Researcher: The target is a TusA family sulfurtransferase from Alphaproteobacteria: MQLDVSGHKCPIPVLRLRRIMEKMKPGHYVELKATDMMTLIDIPNFCRETGQKLVHTTETDKYIIFVIEKC

The starting binder is a 121-residue nanobody: DVQLQESGGGSVQAGGSLTLSCTASGLSFSYDLMGWYRQAPGKERELIATISRGGSVYYKDSVQGRFIITRDNTGDNTKSTVTLQMNRLKPEDTAVYYCNTNDRVTGKRTWGQGTRVTVSS

Predicted starting complex, target first:
């Protein structure tokens, strides 16, 4: 599933990710699209704290794309 | 204009330590995150450590526990120095290391010129 939080700043991206992942079943993926560079700190820390797997991070000129697996 | 000056690169034997420094000038309050990327020959540039103005940090798993990032800011928010202490270096850490920051308002990224680190066995 895709979650677009572009334009939003800390803490909004991680709060929305947390809300969606609470409803997800194990083994499913979310693709998170962000523009706030603080997500490079917040998202990996969220994954570490909650036991979710950060599968991949891609940076472009404007966006950061995270692929996260619900565990 | 934001300017980044890296220093501290060089050659060291495996198990050794190096300290990289990045001095930033021309910052405004919107330049929150500063960090270190590296690029080994034939590989993509990868983020290895980053630190916010408030001191929050992230480390890539492969450097966690070996590298320590710290940051000093001037009180007027125009200058910062970011330091990367690299301990227990491995040949796999050989790369050109780049300092980076970005303007959170405009999204503009600024890169340093790079400093080479060579770790020999």
């Amino acid at each position: 599933m895709q979650l677009d939080v572009s334009g939003h700043k800390c803490p909004i991206p991680v709060l929305r990710l947390r809300r969606i992942m609470e409803k997800m079943k194990p083994g499913h993926y979310v693709e998170l699209k962000a523009t706030d560079m603080m997500t490079l700190i917040d998202i990996p820390n969220f994954c570490r704290e909650t036991g979710q797997k950060l599968v991949h991070t891609t940076e472009t000129d404007k966006y950061i794309i995270f692929v996260i697996e619900k565990c | 204009d934001v300017q980044l000056q890296e220093s501290g690169g060089g050659s060291v034997q495996a198990g050794g330590s190096l300290t990289l420094s990045c001095t930033a000038s021309g910052l405004s309050f919107s330049y929150d995150l500063m960090g270190w990327y590296r690029q080994a020959p034939g590989k993509e540039r990868e983020l290895i450590a980053t630190i916010s103005r408030g001191g929050s940090v992230y480390y890539k798993d492969s450097v966690q526990g070996r590298f320590i990032i710290t940051r000093d800011n001037t009180g007027d928010n125009t200058k910062s120095t970011v330091t990367l202490q690299m301990n227990r270096l491995k040949p796999e850490d050989t790369a050109v290391y780049y300092c980076n920051t970005n303007d959170r308002v405009t999204g503009k990224r600024t890169w340093g010129q790079g400093t080479r680190v060579t770790v020999s066995s």

Which part of the target matters?

Modeller: The site includes target helix residues M37, M38, L40, I41, D42 and R48, strand residues E59 and I64, and loop residues G7 to C10, T35, D36, D61 and K62. Numbering is sequential along each chain, with no antibody scheme. All structures and binding outcomes here are computed, and none has been measured.

Researcher: Round 1 changes the binder's S to F at position 52 in CDR2 and N to Y at 102 in CDR3. Are these gain-of-affinity substitutions?

Modeller: No, predicted affinity falls. Neither design can be placed reliably on the target, so contacts offer no explanation. The start remains the parent sequence, the best so far, on which the next round builds.

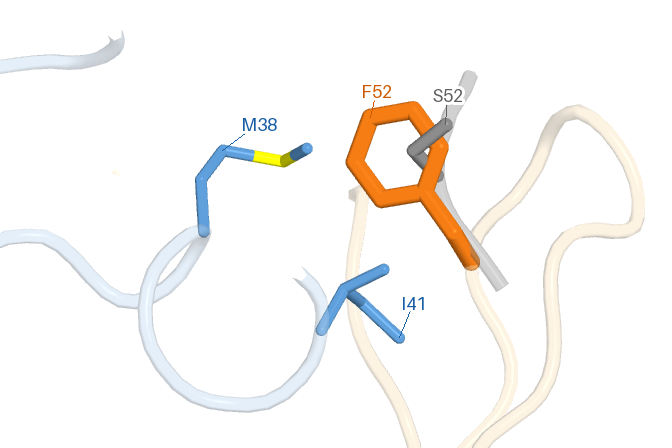
S to F at position 52 near target M38 and I41, with the old side chain gray, the new one orange and target residues blue. Only one of the repeated predictions is pictured each time, with dashes for its possible hydrogen bonds; the text goes by what most predictions agree on, which may be fewer bonds.

Researcher: Any binding penalty in round 2, from D to F at position 32 in CDR1 and Y to F at 59 in CDR2?

Modeller: Yes, a predicted penalty, so both are dropped. Each removes a polar group, but there is still no dependable complex to interpret.

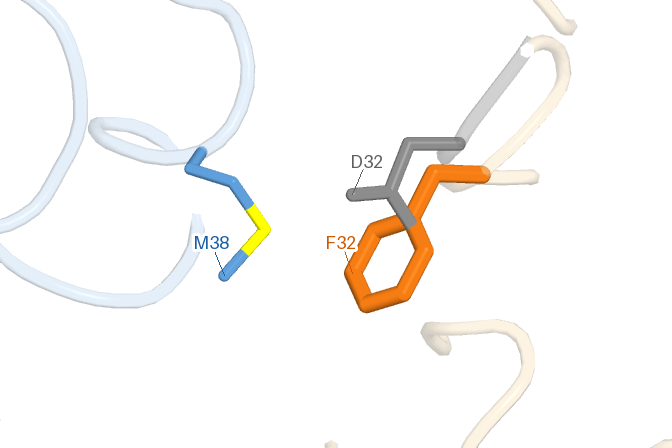
D to F at position 32, with target M38.

Researcher: Does round 3, Y to R at position 58 in CDR2 and R to Y at 104 in CDR3, leave the target bound more firmly?

Modeller: Yes, more firmly in the prediction, and both are kept. A defined binding mode now emerges. Binder R58 lies against target M38 and I41 and forms a salt bridge with D42. Arginine suits such a spot, with a hydrocarbon stem for the nonpolar residues and a positive tip for the acid. Binder Y104 rests on target K9 and D36 and makes a backbone hydrogen bond to T35. Neither substitution can take sole credit.

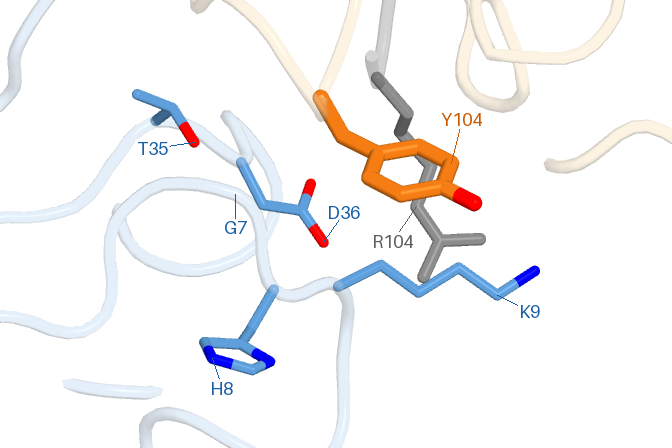
R to Y at position 104, with the old binder laid onto the new pose beside target G7, H8, K9, T35 and D36.

Researcher: Round 4 brings L to T at position 33 in CDR1 and G to D at 54 in CDR2. Is affinity gained?

Modeller: Yes, modelled affinity improves, and both join the parent sequence. Binder L33 touches target M37 and M38, while the smaller T33 touches only M37. Position 54 has no stable contact before or after. Elsewhere, binder D61 gains a salt bridge to target R48, and binder R58 and Y104 add packing against target D42 and G7, respectively. The benefit may come from the interface settling differently.

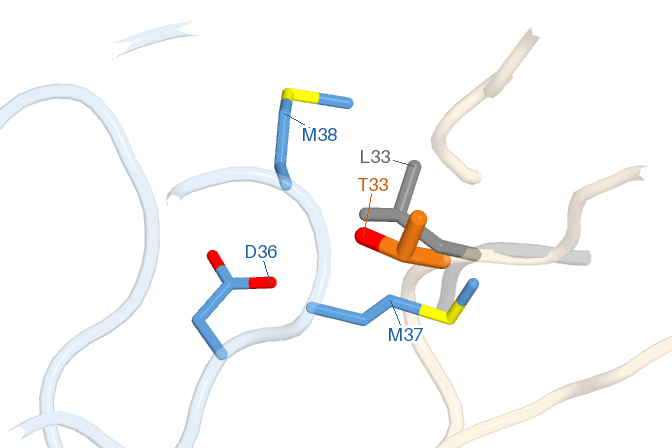
L to T at position 33, with target D36, M37 and M38.

Researcher: Any penalty from round 5, F to S at position 29 in CDR1?

Modeller: Essentially none is predicted, and no bonus either. Neither side chain engages the target consistently, which may be why the ring matters little. The parent sequence keeps F29.

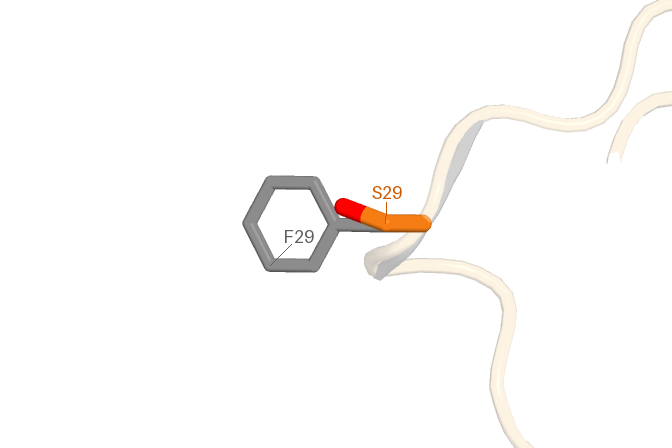
F to S at position 29, with no target residue close enough to draw.

Researcher: Is the target held more firmly after round 6, T to N at position 101 in CDR3?

Modeller: Yes, the computed hold is firmer, and N101 stays. Both residues only graze target M37, so the effect looks indirect. Binder T33 gains a hydrogen bond to target D36, and binder T50 settles against target M37 and M38. Meanwhile, binder D32 loses its salt bridge to target K9, and binder Y104 its packing against target G7.

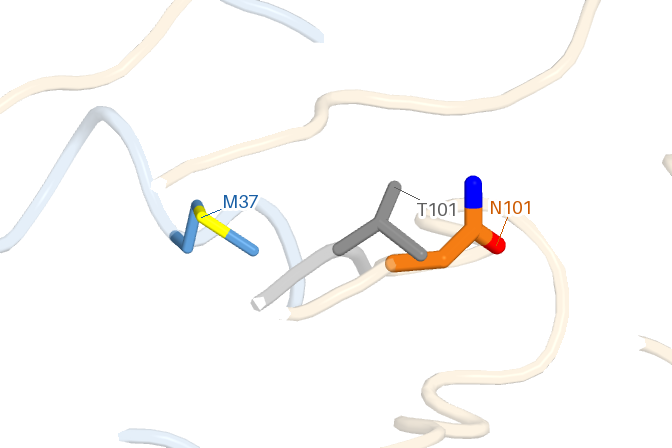
T to N at position 101, with target M37.

Researcher: Round 7 changes D to G at position 54 and Y to R at 104. Do these reversions raise affinity?

Modeller: No, they reduce predicted affinity and are discarded. In the current parent sequence, D54 forms a salt bridge with target K9, which glycine cannot do. Binder R104 keeps the contacts with target K9, T35 and D36 and adds a salt bridge to D36, but lacks tyrosine's backbone-to-backbone hydrogen bond with G7. Binder T33 also loses its bond to target D36. These losses apparently outweigh new contacts from binder Y31, Y37 and V105.

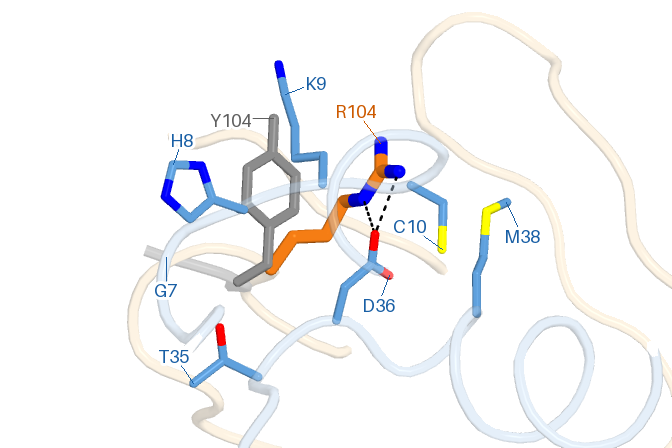
Y to R at position 104, with target G7, H8, K9, C10, T35, D36 and M38.

Researcher: Any binding penalty in round 8, from S to N at position 52?

Modeller: Yes, a large predicted one, so the parent sequence stands. Binder S52 only brushes target M38, yet the variant has no reliable placement. That slight contact does not explain so large a loss.

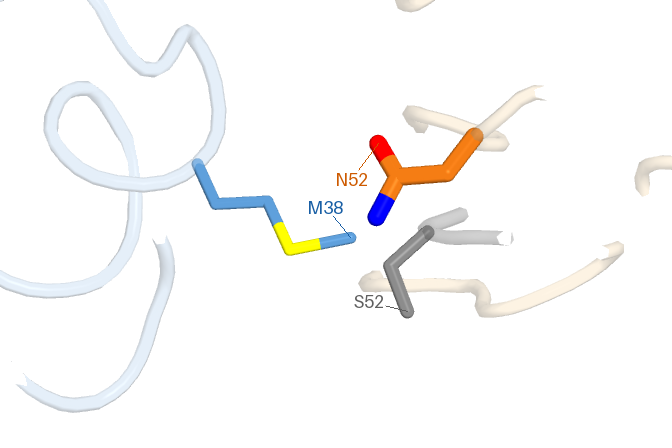
S to N at position 52, with target M38.

Researcher: Does round 9, S to M at position 56 in CDR2 with N to Y at 102, tighten binding?

Modeller: No, binding is expected to be far weaker, and neither is kept. Binder S56 skims target M38, while binder N102 sits against target D36 and M37 and hydrogen-bonds to the backbone of T35 and M37. The variant has no clear binding mode. Tyrosine may be too bulky so near the target backbone, though the methionine could contribute.

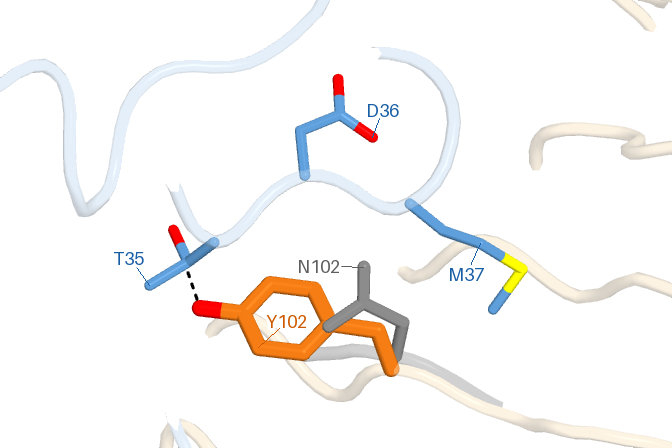
N to Y at position 102, with target T35, D36 and M37.

Researcher: In round 10, are G to A at position 35 in CDR1 and Y to F at 59 gain-of-affinity substitutions?

Modeller: No, predicted affinity drops sharply, and both are rejected. Binder G35 lightly touches target M37, as binder Y59 does target I41, and the variant cannot be placed with confidence. The added methyl may lack room, or the lost hydroxyl may support the nanobody's shape, but the contacts cannot decide this.

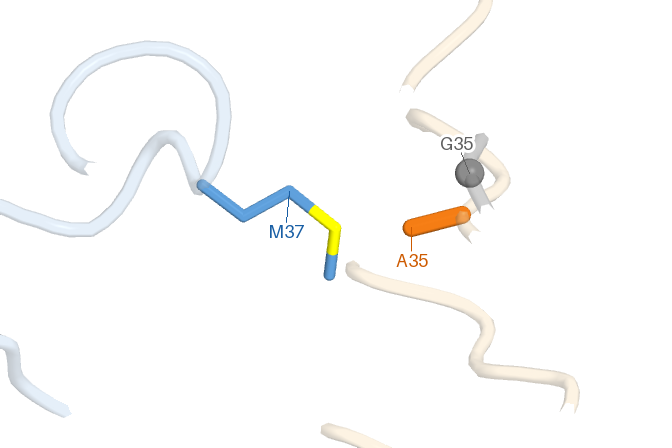
G to A at position 35, with target M37.

Researcher: Any penalty from round 11, S to Y at position 56 and R to S at 58?

Modeller: Yes, a heavy computed penalty, leaving the parent sequence unchanged. No trustworthy complex emerges. Serine is probably too short to replace binder R58's packing across target M38, I41 and D42, and it has no charge for the salt bridge. Tyrosine also adds bulk where binder S56 just reaches target M38.

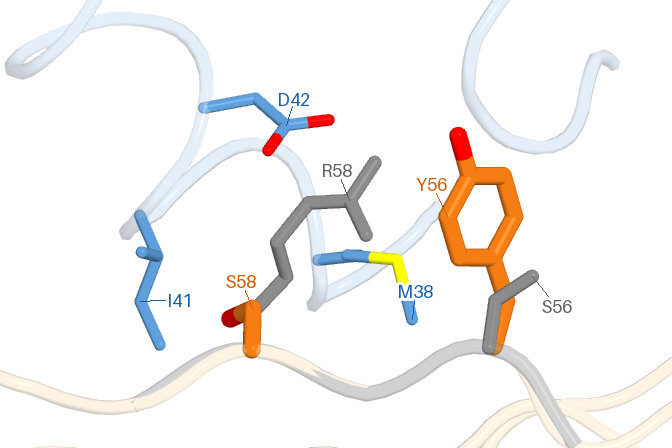
R to S at position 58 and S to Y at 56, with the variant laid onto the earlier pose beside target M38, I41 and D42.

Researcher: I'm curious whether round 12, N to G at position 102, leaves the target bound more firmly.

Modeller: Yes, more firmly as modelled, and G102 is carried forward. Glycine gives up the hydrogen bonds to the backbone of target T35 and M37, retaining only a glancing contact with M37. Binder N100 loses packing there too. The contacts don't explain the gain, though glycine may relieve crowding or let CDR3 bend more comfortably.

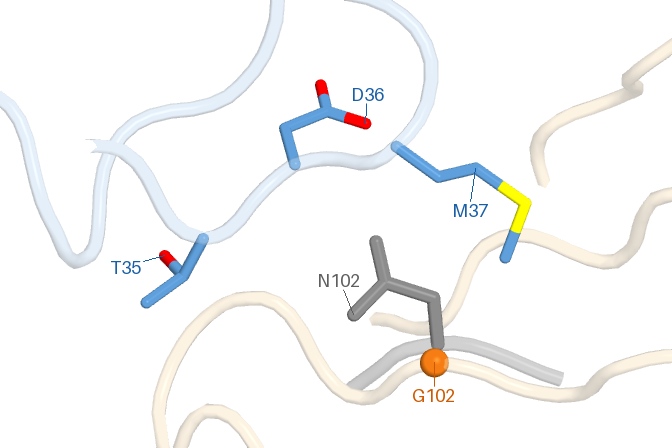
N to G at position 102, with target T35, D36 and M37.

Researcher: Is round 13, R to Y at position 58, a gain-of-affinity substitution?

Modeller: No, it greatly reduces predicted affinity, so R58 stays. This reversion alone leaves no convincing binding mode. Tyrosine could in principle cover target M38 and I41, but cannot form the salt bridge with D42, suggesting that arginine's charge and flexible reach matter.

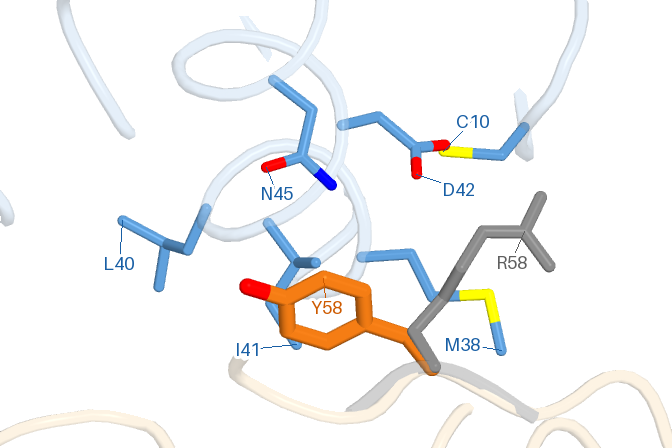
R to Y at position 58, with the variant laid onto the earlier pose beside target C10, M38, L40, I41, D42 and N45.

Researcher: Does round 14, T to L at position 33 and Y to R at 104, carry a penalty?

Modeller: Yes, a large one in the prediction, and neither is retained. Like threonine, binder L33 contacts target M37 and M38, but binder T50 loses both, perhaps displaced by the larger leucine. Binder R104 trades the backbone bond with target G7 for a backbone bond and salt bridge with D36, while binder D54 loses its bridge to target K9. New contacts from binder N100, V105 and R109 evidently don't compensate.

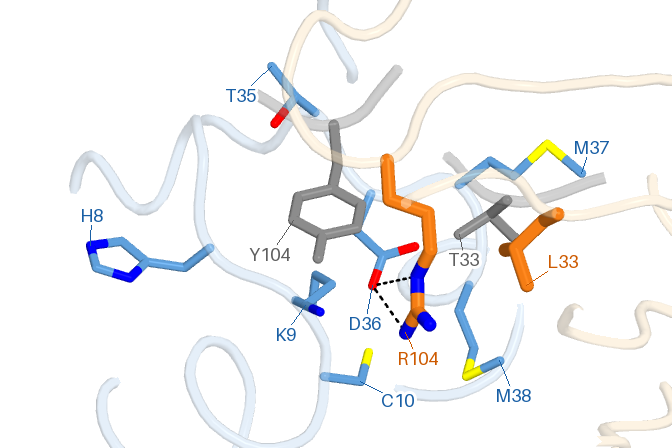
Y to R at position 104 and T to L at 33, with target H8, K9, C10, T35, D36, M37 and M38.

Researcher: Is binding firmer in round 15, with R to K at position 58 and N to S at 100 in CDR3?

Modeller: No, it is predicted to be less firm, and the parent sequence stands. Lysine preserves the packing and the salt bridge to target D42, and either residue at binder position 100 only grazes target M37. The cost may lie elsewhere: binder Y37 loses its hydrogen bond to target E59, and binder T50 its contact with target M37. Binder Y104 exchanges its backbone bond with target G7 for packing against G7 and H8.

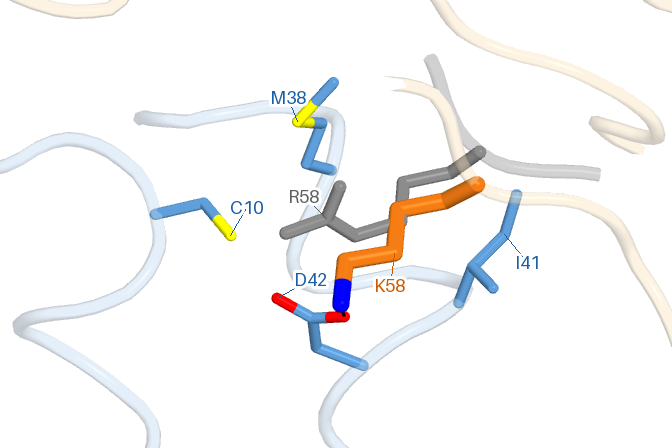
R to K at position 58, with target C10, M38, I41 and D42.

Researcher: Round 16 changes S to N at both positions 52 and 56. Does affinity rise?

Modeller: Yes, computed affinity improves, and both are kept. The serines scarcely reach target M38, whereas both longer asparagines lie against it, and binder N56 also meets target C10. Since N52 alone fares badly in round 8, its effect seems to depend on context, possibly its neighbour N56 or the G102 now present.

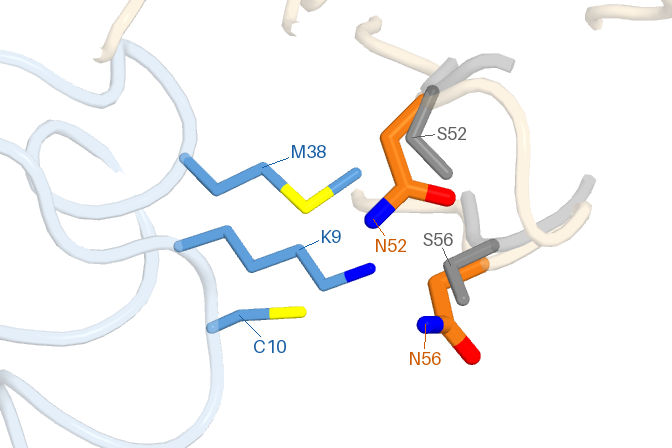
S to N at positions 56 and 52, with target K9, C10 and M38.

Researcher: Any penalty from round 17, Y to R at position 59 and G to F at 102?

Modeller: Yes, a severe predicted penalty, so both are dropped. Binder Y59 and G102 only skim target I41 and M37, respectively, and the variant's placement is uncertain. Crowding by a ring at 102 would fit the earlier rounds, but the new charge at 59 may also matter.

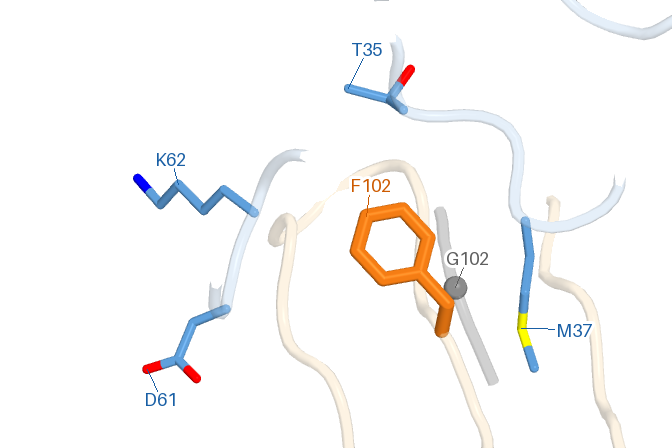
G to F at position 102, with target T35, M37, D61 and K62.

Researcher: Does round 18, T to L at position 106 and R to V at 109, both in CDR3, strengthen the hold?

Modeller: No, the modelled hold is far weaker, and neither is adopted. Binder T106 brushes target K62, and binder R109 forms a salt bridge with target E59. The variant gives no dependable complex. Nonpolar side chains probably suit this charged edge poorly, and valine cannot make that bridge.

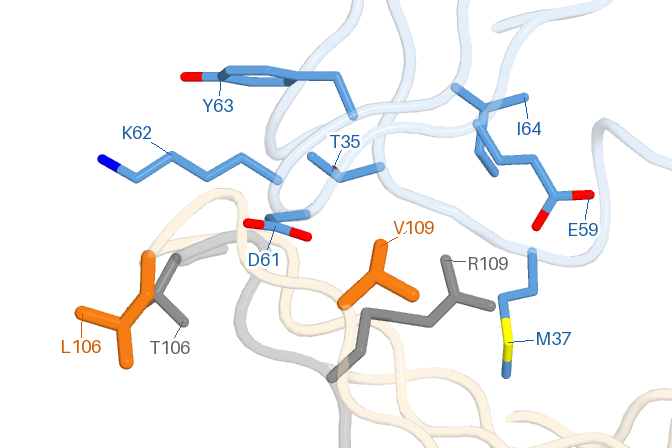
R to V at position 109 and T to L at 106, with target T35, M37, E59, D61, K62, Y63 and I64.

Researcher: Which design is best overall?

Modeller: The round 16 design, with a confidently modelled interface and far better predicted binding than the start: DVQLQESGGGSVQAGGSLTLSCTASGLSFSYDTMGWYRQAPGKERELIATINRDGNVRYKDSVQGRFIITRDNTGDNTKSTVTLQMNRLKPEDTAVYYCNNGDYVTGKRTWGQGTRVTVSS

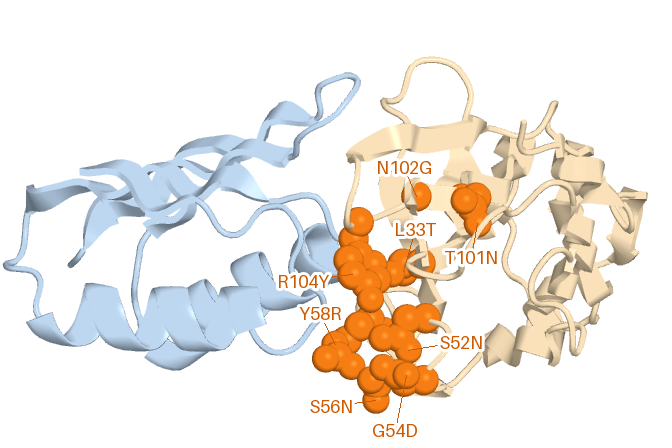
The whole final complex, with the target pale blue, the binder pale orange and side chains that differ from the start as orange spheres.

Researcher: What does this target want from a binder?

Modeller: The predictions favor covering the nonpolar patch of target M37, M38, L40 and I41 with modestly sized side chains: binder T33, T50, N52, N56, N100 and framework L47. They favor arginine at binder position 58, combining packing with a salt bridge to target D42, and tyrosine at 104, against target K9 and D36.

Around that centre, they favor complementary polar partners: binder D54 for target K9, binder D61 for target R48, and binder R109 and Y37 for target E59. Binder CDR3 does best with asparagine at 101 and glycine at 102.

They argue against losing the positive charge at 58, and support N52 only in the company of N56 and G102. Aromatic rings at 102, arginine at 104 and nonpolar replacements at 106 and 109 also look worth avoiding, though that evidence comes from paired substitutions.